# Editing a minibinder against an SsgA family regulator

The target is an SsgA family sporulation/cell division regulator from an unclassified *Amycolatopsis*.

Target sequence: MTAHGAFVSFRGHEHHHTLGRRFECMGGCSIDLSYLASNPYIVELEVIRDGTYRRWEISRELLVEGMTEPAGLGMVHVCPTGGMPGRVSVIKRVALATHVELILPRRRLQELLDRSHDIVPAGAESDHYGWDAVFAALGGGC

Starting binder sequence: MKKLFKEILAELSKVASKNSEKFKKLIRLADNVVENPSKETKKEFWEVFLELVEISENKEKIIKILEKIVPSFPKEQREILEKYLKKYR

Structure prediction before any mutation:
Amino acid sequence: MTAHGAFVSFRGHEHHHTLGRRFECMGGCSIDLSYLASNPYIVELEVIRDGTYRRWEISRELLVEGMTEPAGLGMVHVCPTGGMPGRVSVIKRVALATHVELILPRRRLQELLDRSHDIVPAGAESDHYGWDAVFAALGGGC
Amino acid sequence: MKKLFKEILAELSKVASKNSEKFKKLIRLADNVVENPSKETKKEFWEVFLELVEISENKEKIIKILEKIVPSFPKEQREILEKYLKKYR
Repeated sequence: MTAHGAFVSFRGHEHHHTLGRRFECMGGCSIDLSYLASNPYIVELEVIRDGTYRRWEISRELLVEGMTEPAGLGMVHVCPTGGMPGRVSVIKRVALATHVELILPRRRLQELLDRSHDIVPAGAESDHYGWDAVFAALGGGC
Repeated sequence: MKKLFKEILAELSKVASKNSEKFKKLIRLADNVVENPSKETKKEFWEVFLELVEISENKEKIIKILEKIVPSFPKEQREILEKYLKKYR
């Protein structure tokens, strides 16, 4: 039986950025990263602070690219954290003028990504997602 | 034909770093088609699928493959795909 998922849990930091204001440091948080072979394109990130949680679904490829240079043009942006060697920022627009920045240890993110690539190699995702079921449900081959 | 379909999806997944929200939407719509196959869920899937094709760097390759698999689908879906493909003929 091969592994079908990976899970890494660690401490990170949360900052809020509102246009026209100084950023607001919200403090430390627990971050859970999970990856499933059945959802091979996505890394799930759960932010846990003060007993509540928020779930972000982030492209695995986006995280990989953002580890070394700014990546992402949509609502999620990933980049090395400025002024903080060994840290990576995952930034999501949560309101019109507000972004949430999560600052993660690069080593821990890399650990999850490496384990995910042992399960589903980069570029092999389409062989692990249920596209056969999708093709059939669309009526393919009838 | 399933293999060719998956080949297209592999190419579309390369858009993920540029437009991860649209690709994530495609995945949600694919799940919806499997869970609740209907005229509406299939149409929604194809619409986003074709939006991703349009912005793909390998659009010409994808269109050649898409032409080959179109006959594999029922008439209603073929009509959606053919309407899109006419732009490239």

All structures and binding effects described here come from computation rather than measurement.

## L9M, N19Y and I55L

Versus the starting design, the mutant carrying L9M, N19Y and I55L is predicted to bind better. In the binder's first helix, M9 rests against target W131 as leucine did. Y19, in the following loop, reaches target L73, a greasy partner that asparagine left unused, and binder K18 joins it there. Position 55, in the third helix, has no lasting target contact with either side chain. The L73 contacts are a plausible source of the gain, though the edits are not separated here. This mutant becomes the working design.

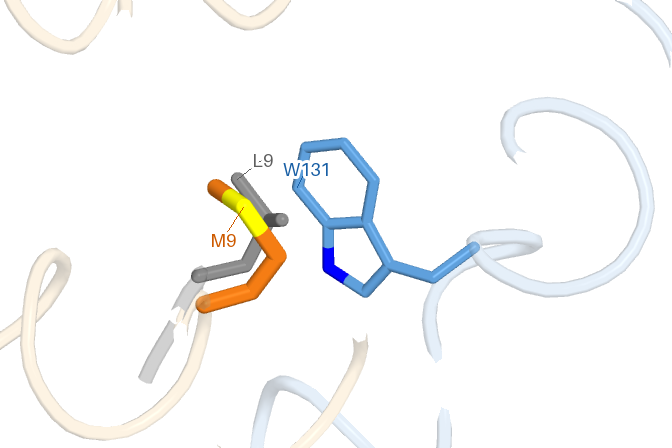
L9M beside target W131, with the old side chain in gray, the new one in orange and the target in blue. Here and below, any dashes link polar atoms that lie close in one sampled model; the text counts only contacts that most of the models share.

## K2M and S72G

Tested together, K2M and S72G have a neutral predicted effect on binding. Near the start of the first helix, methionine lies against target D132 and F135 just as lysine did. In the fourth helix, G72 keeps the hydrogen bond to target G141 and adds one to C142. These bonds join backbone to backbone, which may explain why the serine side chain is dispensable. Neither edit is kept.

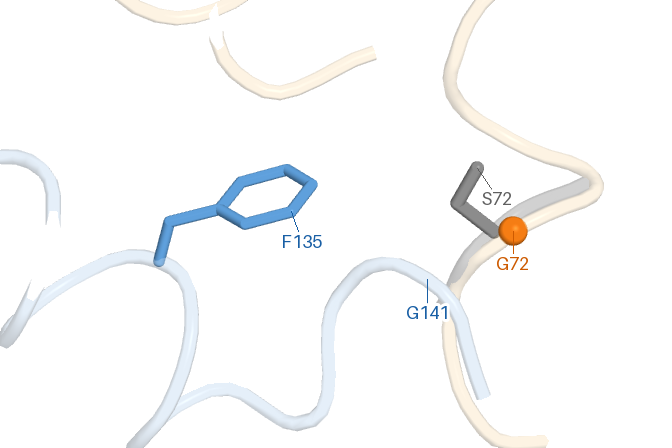
S72G with target F135 and G141.

## M9L

The M9L mutant is expected to bind on par with the working design. Leucine again meets target W131, and binder F5 recovers a contact with target L138. Either hydrophobic side chain seems to suit the tryptophan ring. This reversal suggests that the first mutant's advantage comes from N19Y, I55L or both. M9 stays.

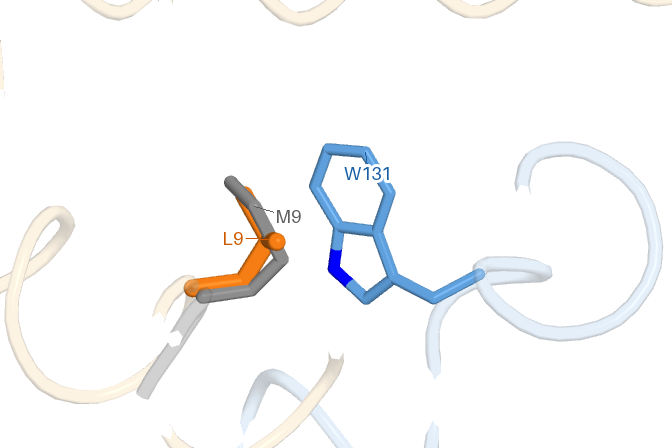
M9L next to target W131.

## M9H and I27W

In the model, M9H with I27W appears severely detrimental to binding. H9 still touches target W131 but offers it a more polar surface. In the second helix, I27 sits among target Y41, Y129 and W131. Tryptophan adds target I42 but trades packing against Y129 for a backbone hydrogen bond, while binder F23 loses target Y41. Crowding by the large ring, polarity at position 9, or both could be responsible. The edits are discarded.

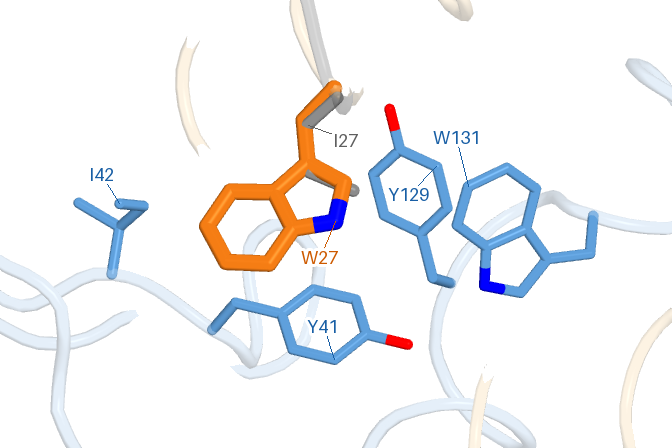
I27W among target Y41, I42, Y129 and W131.

## K6H, K42W and W46Y

As a result of K6H, K42W and W46Y, predicted affinity decreases. In the first helix, H6 stays against target W131, but a hydrogen bond replaces lysine's salt bridge to target D132. In the third helix, W42 only grazes target L138, while Y46 maintains its contact with that leucine. Binder Q77 gains a hold on L138, but binder F45 loses target V134 and binder S72 loses its bond to target G141. No single edit can be blamed, and none is kept.

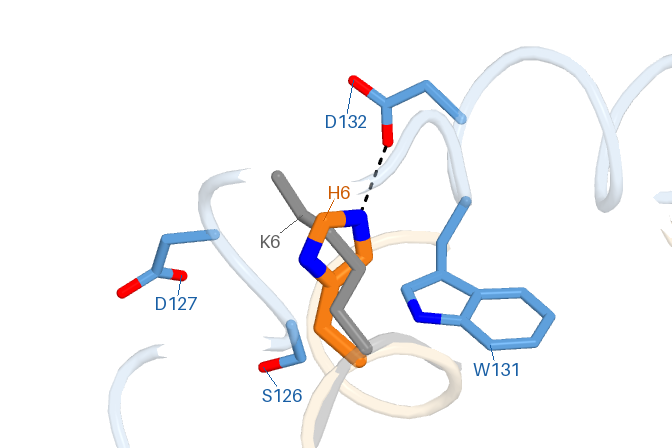
K6H with target S126, D127, W131 and D132.

## K6F and V34Y

Versus the working design, the K6F and V34Y mutant is expected to bind worse. F6 touches target W131 and D132 but cannot pair with the aspartate's charge. In the second helix, V34 contacts target A133 and V134, whereas tyrosine reaches only A133. Binder F5 and F45 also lose V134, so the larger residue may disturb the fit around this hydrophobic spot. The working design is unchanged.

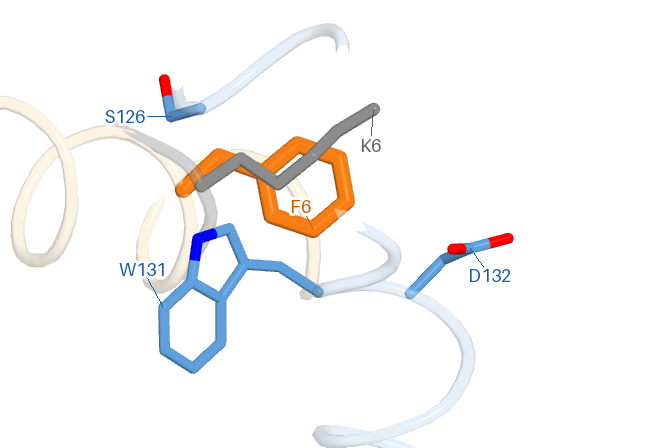
K6F with target S126, W131 and D132.

## K2V and A16G

For K2V combined with A16G, the computed verdict on binding is neutral. V2 preserves the contacts with target D132 and F135, another sign that this position is tolerant. Late in the first helix, A16 only brushes target S59 and E61, so glycine has little to give up. Binder M1 and Y19 lose their contacts with target F135 and L73, respectively, without an evident net cost, which cautions against leaning on L73 to explain the earlier gain. Neither edit is adopted.

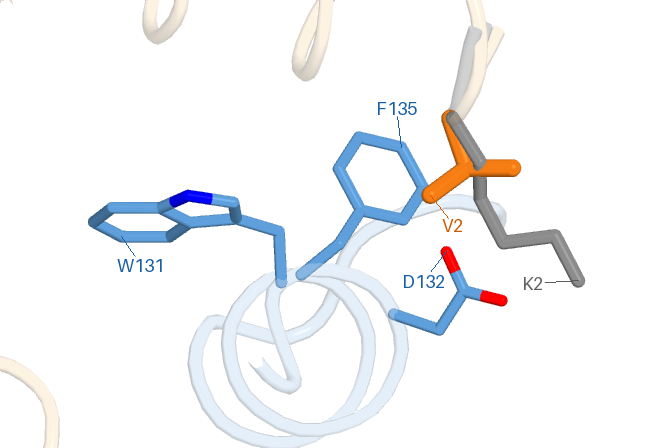
K2V with target W131, D132 and F135.

## A30L and S72N

The A30L and S72N mutant is predicted to bind far more weakly than the working design. A30, in the second helix, nestles against target Y129, W131 and V134. Leucine loses Y129, and binder F5 loses V134, as might happen if the extra bulk pushed the surfaces apart. N72 gives up the backbone bond to target G141 and merely skims the target's tail. Further away, binder S17 loses its hydrogen bond to target E65. Either edit could contribute, and both are dropped.

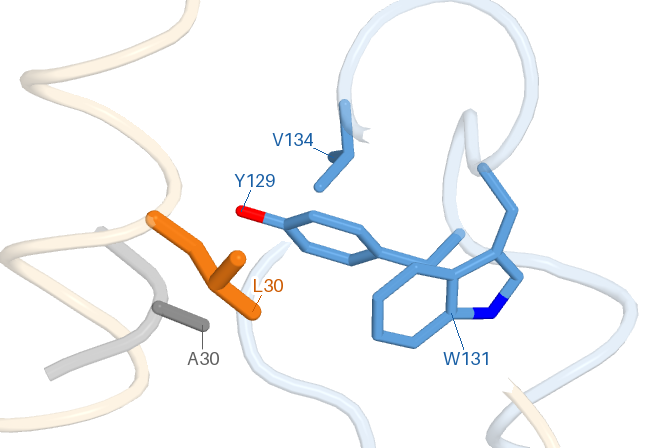
A30L against target Y129, W131 and V134.

## K6R and E21D

K6R with E21D appears inconsequential for predicted binding. R6 leaves target W131 but retains the D132 salt bridge, adding another to target D127 and a backbone hydrogen bond to target S126. A positive charge seems at home beside these acids. In the second helix, the shorter D21 keeps its packing and hydrogen bond with target M75 but loses target G74 and V76. Gains and losses may cancel, and the working design stands.

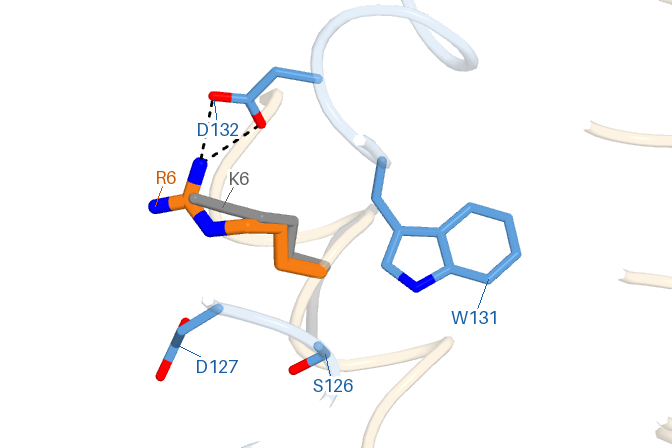
K6R with target S126, D127, W131 and D132.

## S17G

As a result of S17G, predicted affinity increases. At the end of the first helix, serine touches target E61 and E65 and donates a hydrogen bond to E65. Glycine gives these up and lies only loosely near target S59, E61, L62, E65 and G72. The contacts do not explain the gain, but they show that a hydrogen bond is not always worth preserving. S17G joins the working design.

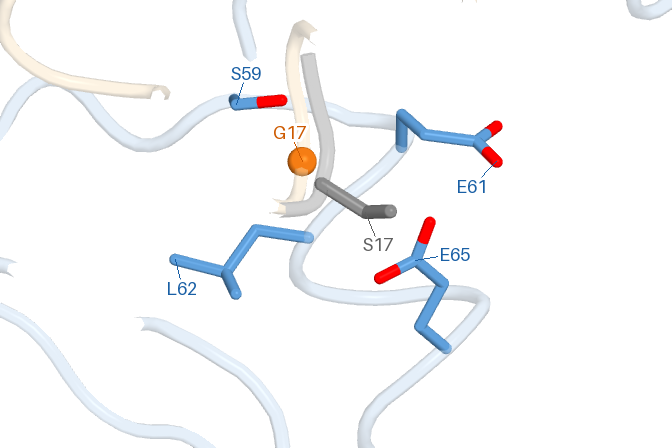
S17G near target S59, E61, L62 and E65.

## F5Y and A10L

Versus the working design, the F5Y and A10L mutant is modelled to bind worse. In the first helix, F5 lies against target W131, V134 and F135, but tyrosine retains only F135. Its hydroxyl may be hard to accommodate in so hydrophobic a setting. Binder M1 and K2 also lose target F135, and binder K6 loses target W131. Further along the helix, A10L exchanges a faint contact with target S126 for an equally faint one with G123. Both edits are set aside.

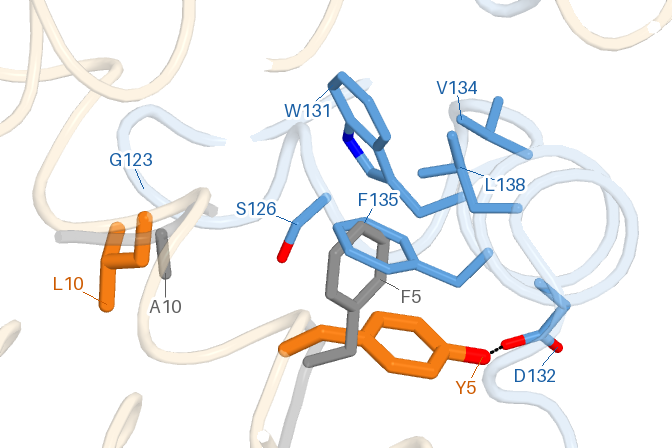
F5Y and A10L with target G123, S126, W131, D132, V134, F135 and L138.

## A10L and I27M

When A10L is paired with I27M, the predicted effect on binding is unfavorable. L10 now settles against target G123. M27 keeps target Y41 and Y129 and adds I42, but loses W131 and the backbone bond to Y129. Binder A30 also loses target Y129. Compact, branched isoleucine may fit this aromatic cluster better than methionine or tryptophan. However, A10L is common to this mutant and the previous one and could contribute to both setbacks. Neither edit is retained.

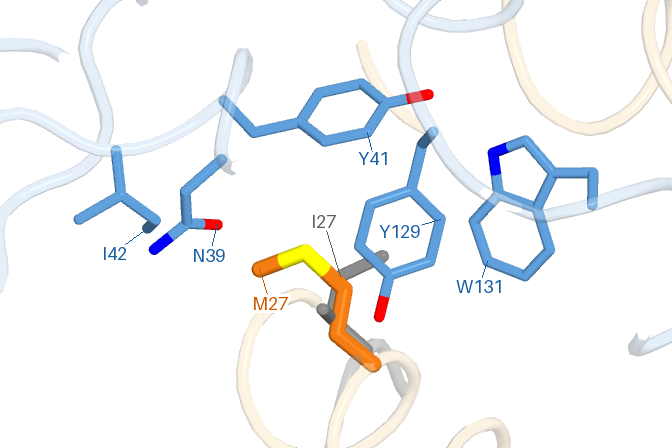
I27M among target N39, Y41, I42, Y129 and W131.

## A16S and E21D

The A16S and E21D mutant is predicted to bind more strongly than the working design. S16 keeps the backbone hydrogen bond that alanine now makes with target S59. D21 touches target G74 and M75, as glutamate does in this background, and adds a hydrogen bond to the M75 backbone. The shorter acid may be better placed for that bond. Yet E21D brought no net gain alongside K6R, so A16S or the presence of G17 may matter too. Both edits are carried forward.

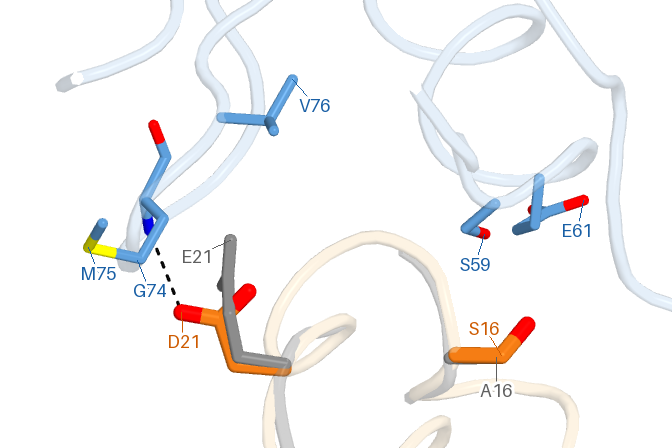
E21D and A16S with target S59, E61, G74, M75 and V76.

## K2R and K24V

In the model, K2R with K24V appears beneficial to binding. R2 keeps target D132 and F135 and adds a salt bridge to D132. In the second helix, V24 gives up lysine's hydrogen bond to the backbone of target E57 but still touches E57 and I42, a natural partner for a hydrophobic side chain. Nearby, binder S20 gains a hydrogen bond to the target S59 backbone and a contact with target L62, while binder F5 regains target L138. Better charge pairing and a closer fit may both help. Both edits enter the working design.

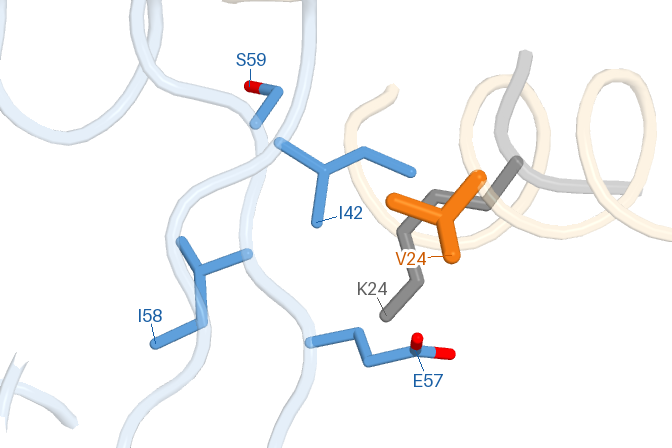
K24V with target I42, E57, I58 and S59.

## M1W and G17H

With M1W and G17H, predicted affinity holds. At the binder's amino terminus, tryptophan takes over methionine's contact with target F135. H17 restores the contacts with target E61 and E65 that serine once made, including the hydrogen bond, while binder R2 loses its salt bridge to target D132. There is evidently room at position 17, so small size alone is unlikely to explain glycine's earlier advantage. Neither edit is taken up.

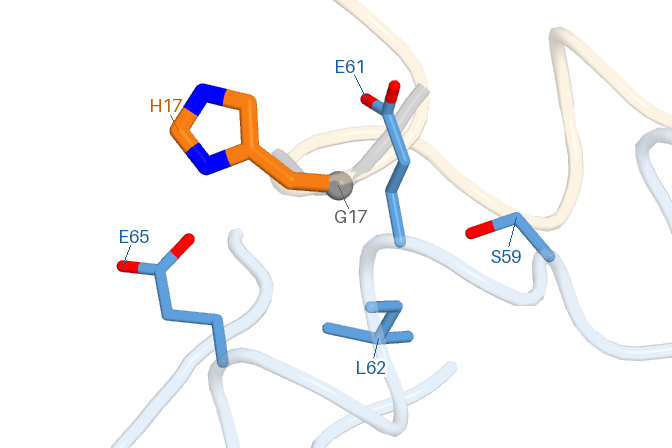
G17H near target S59, E61, L62 and E65.

## G17R and K42D

Versus the working design, the G17R and K42D mutant is predicted to bind about equally well. R17 touches target E61 without forming a salt bridge. D42 still contacts target L138 despite the reversed charge, suggesting that this position does not depend on being positive. Binder Q77 gains contact with that leucine as binder F5 loses it. The working design stays as it is.

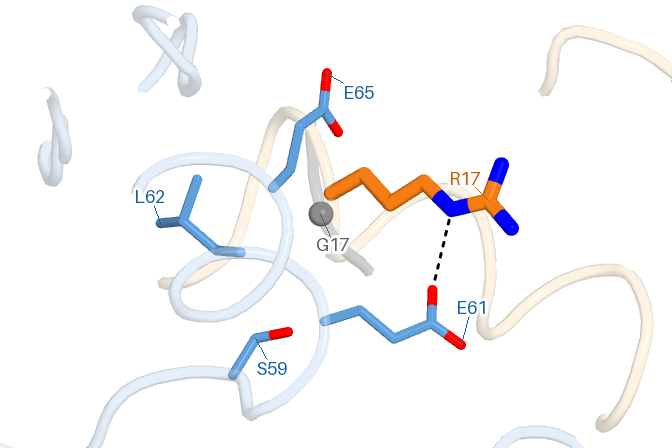
G17R near target S59, E61, L62 and E65.

## The resulting design

The best design overall carries K2R, L9M, A16S, S17G, N19Y, E21D, K24V and I55L. It is predicted to bind far better than the starting design, and its interface is modelled with confidence.

Final binder sequence: MRKLFKEIMAELSKVSGKYSDKFVKLIRLADNVVENPSKETKKEFWEVFLELVELSENKEKIIKILEKIVPSFPKEQREILEKYLKKYR

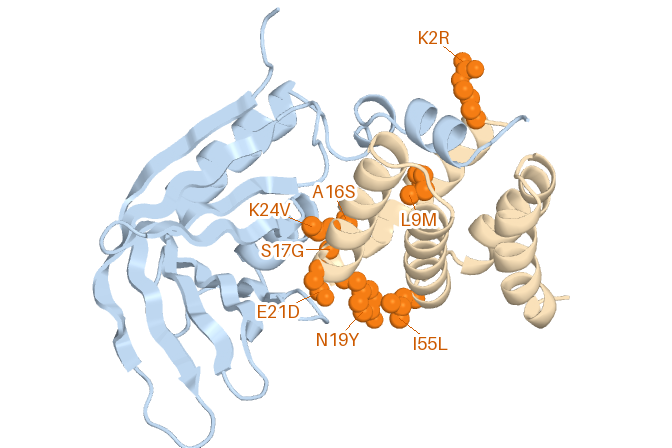
The final complex, with the target in pale blue, the binder in pale orange and side chains that differ from the start as orange spheres.

## What the target wants from a binder

The predictions favor close hydrophobic cover for the target helix bearing W131, V134, F135 and L138, and for Y41 and Y129 alongside it. Binder F5, M9, F23, I27, A30, V33, V34, F45, W46 and F73 supply that cover. The preferred side chains are phenylalanine at 5, methionine or leucine at 9, isoleucine at 27, alanine at 30 and valine at 34.

Around this core, the predictions favor positive residues at binder positions 2 and 6, near target D132, although position 2 also tolerates hydrophobic ones. Serine or glycine at 72 preserves the backbone bond to target G141. At the other end of the interface, the favored binder combination is S16 and S20 beside target S59, Y19 against target L73, D21 bonding to target M75, and V24 against target I42. Glycine outperforms serine at 17, where histidine and arginine also seem tolerated.

The changes to avoid are larger residues at binder positions 10, 27, 30 and 34, added polarity at 5 or 9, and loss of the charge at 6. Each was tried only alongside other edits, so these warnings are inferences about what the predictions disfavor.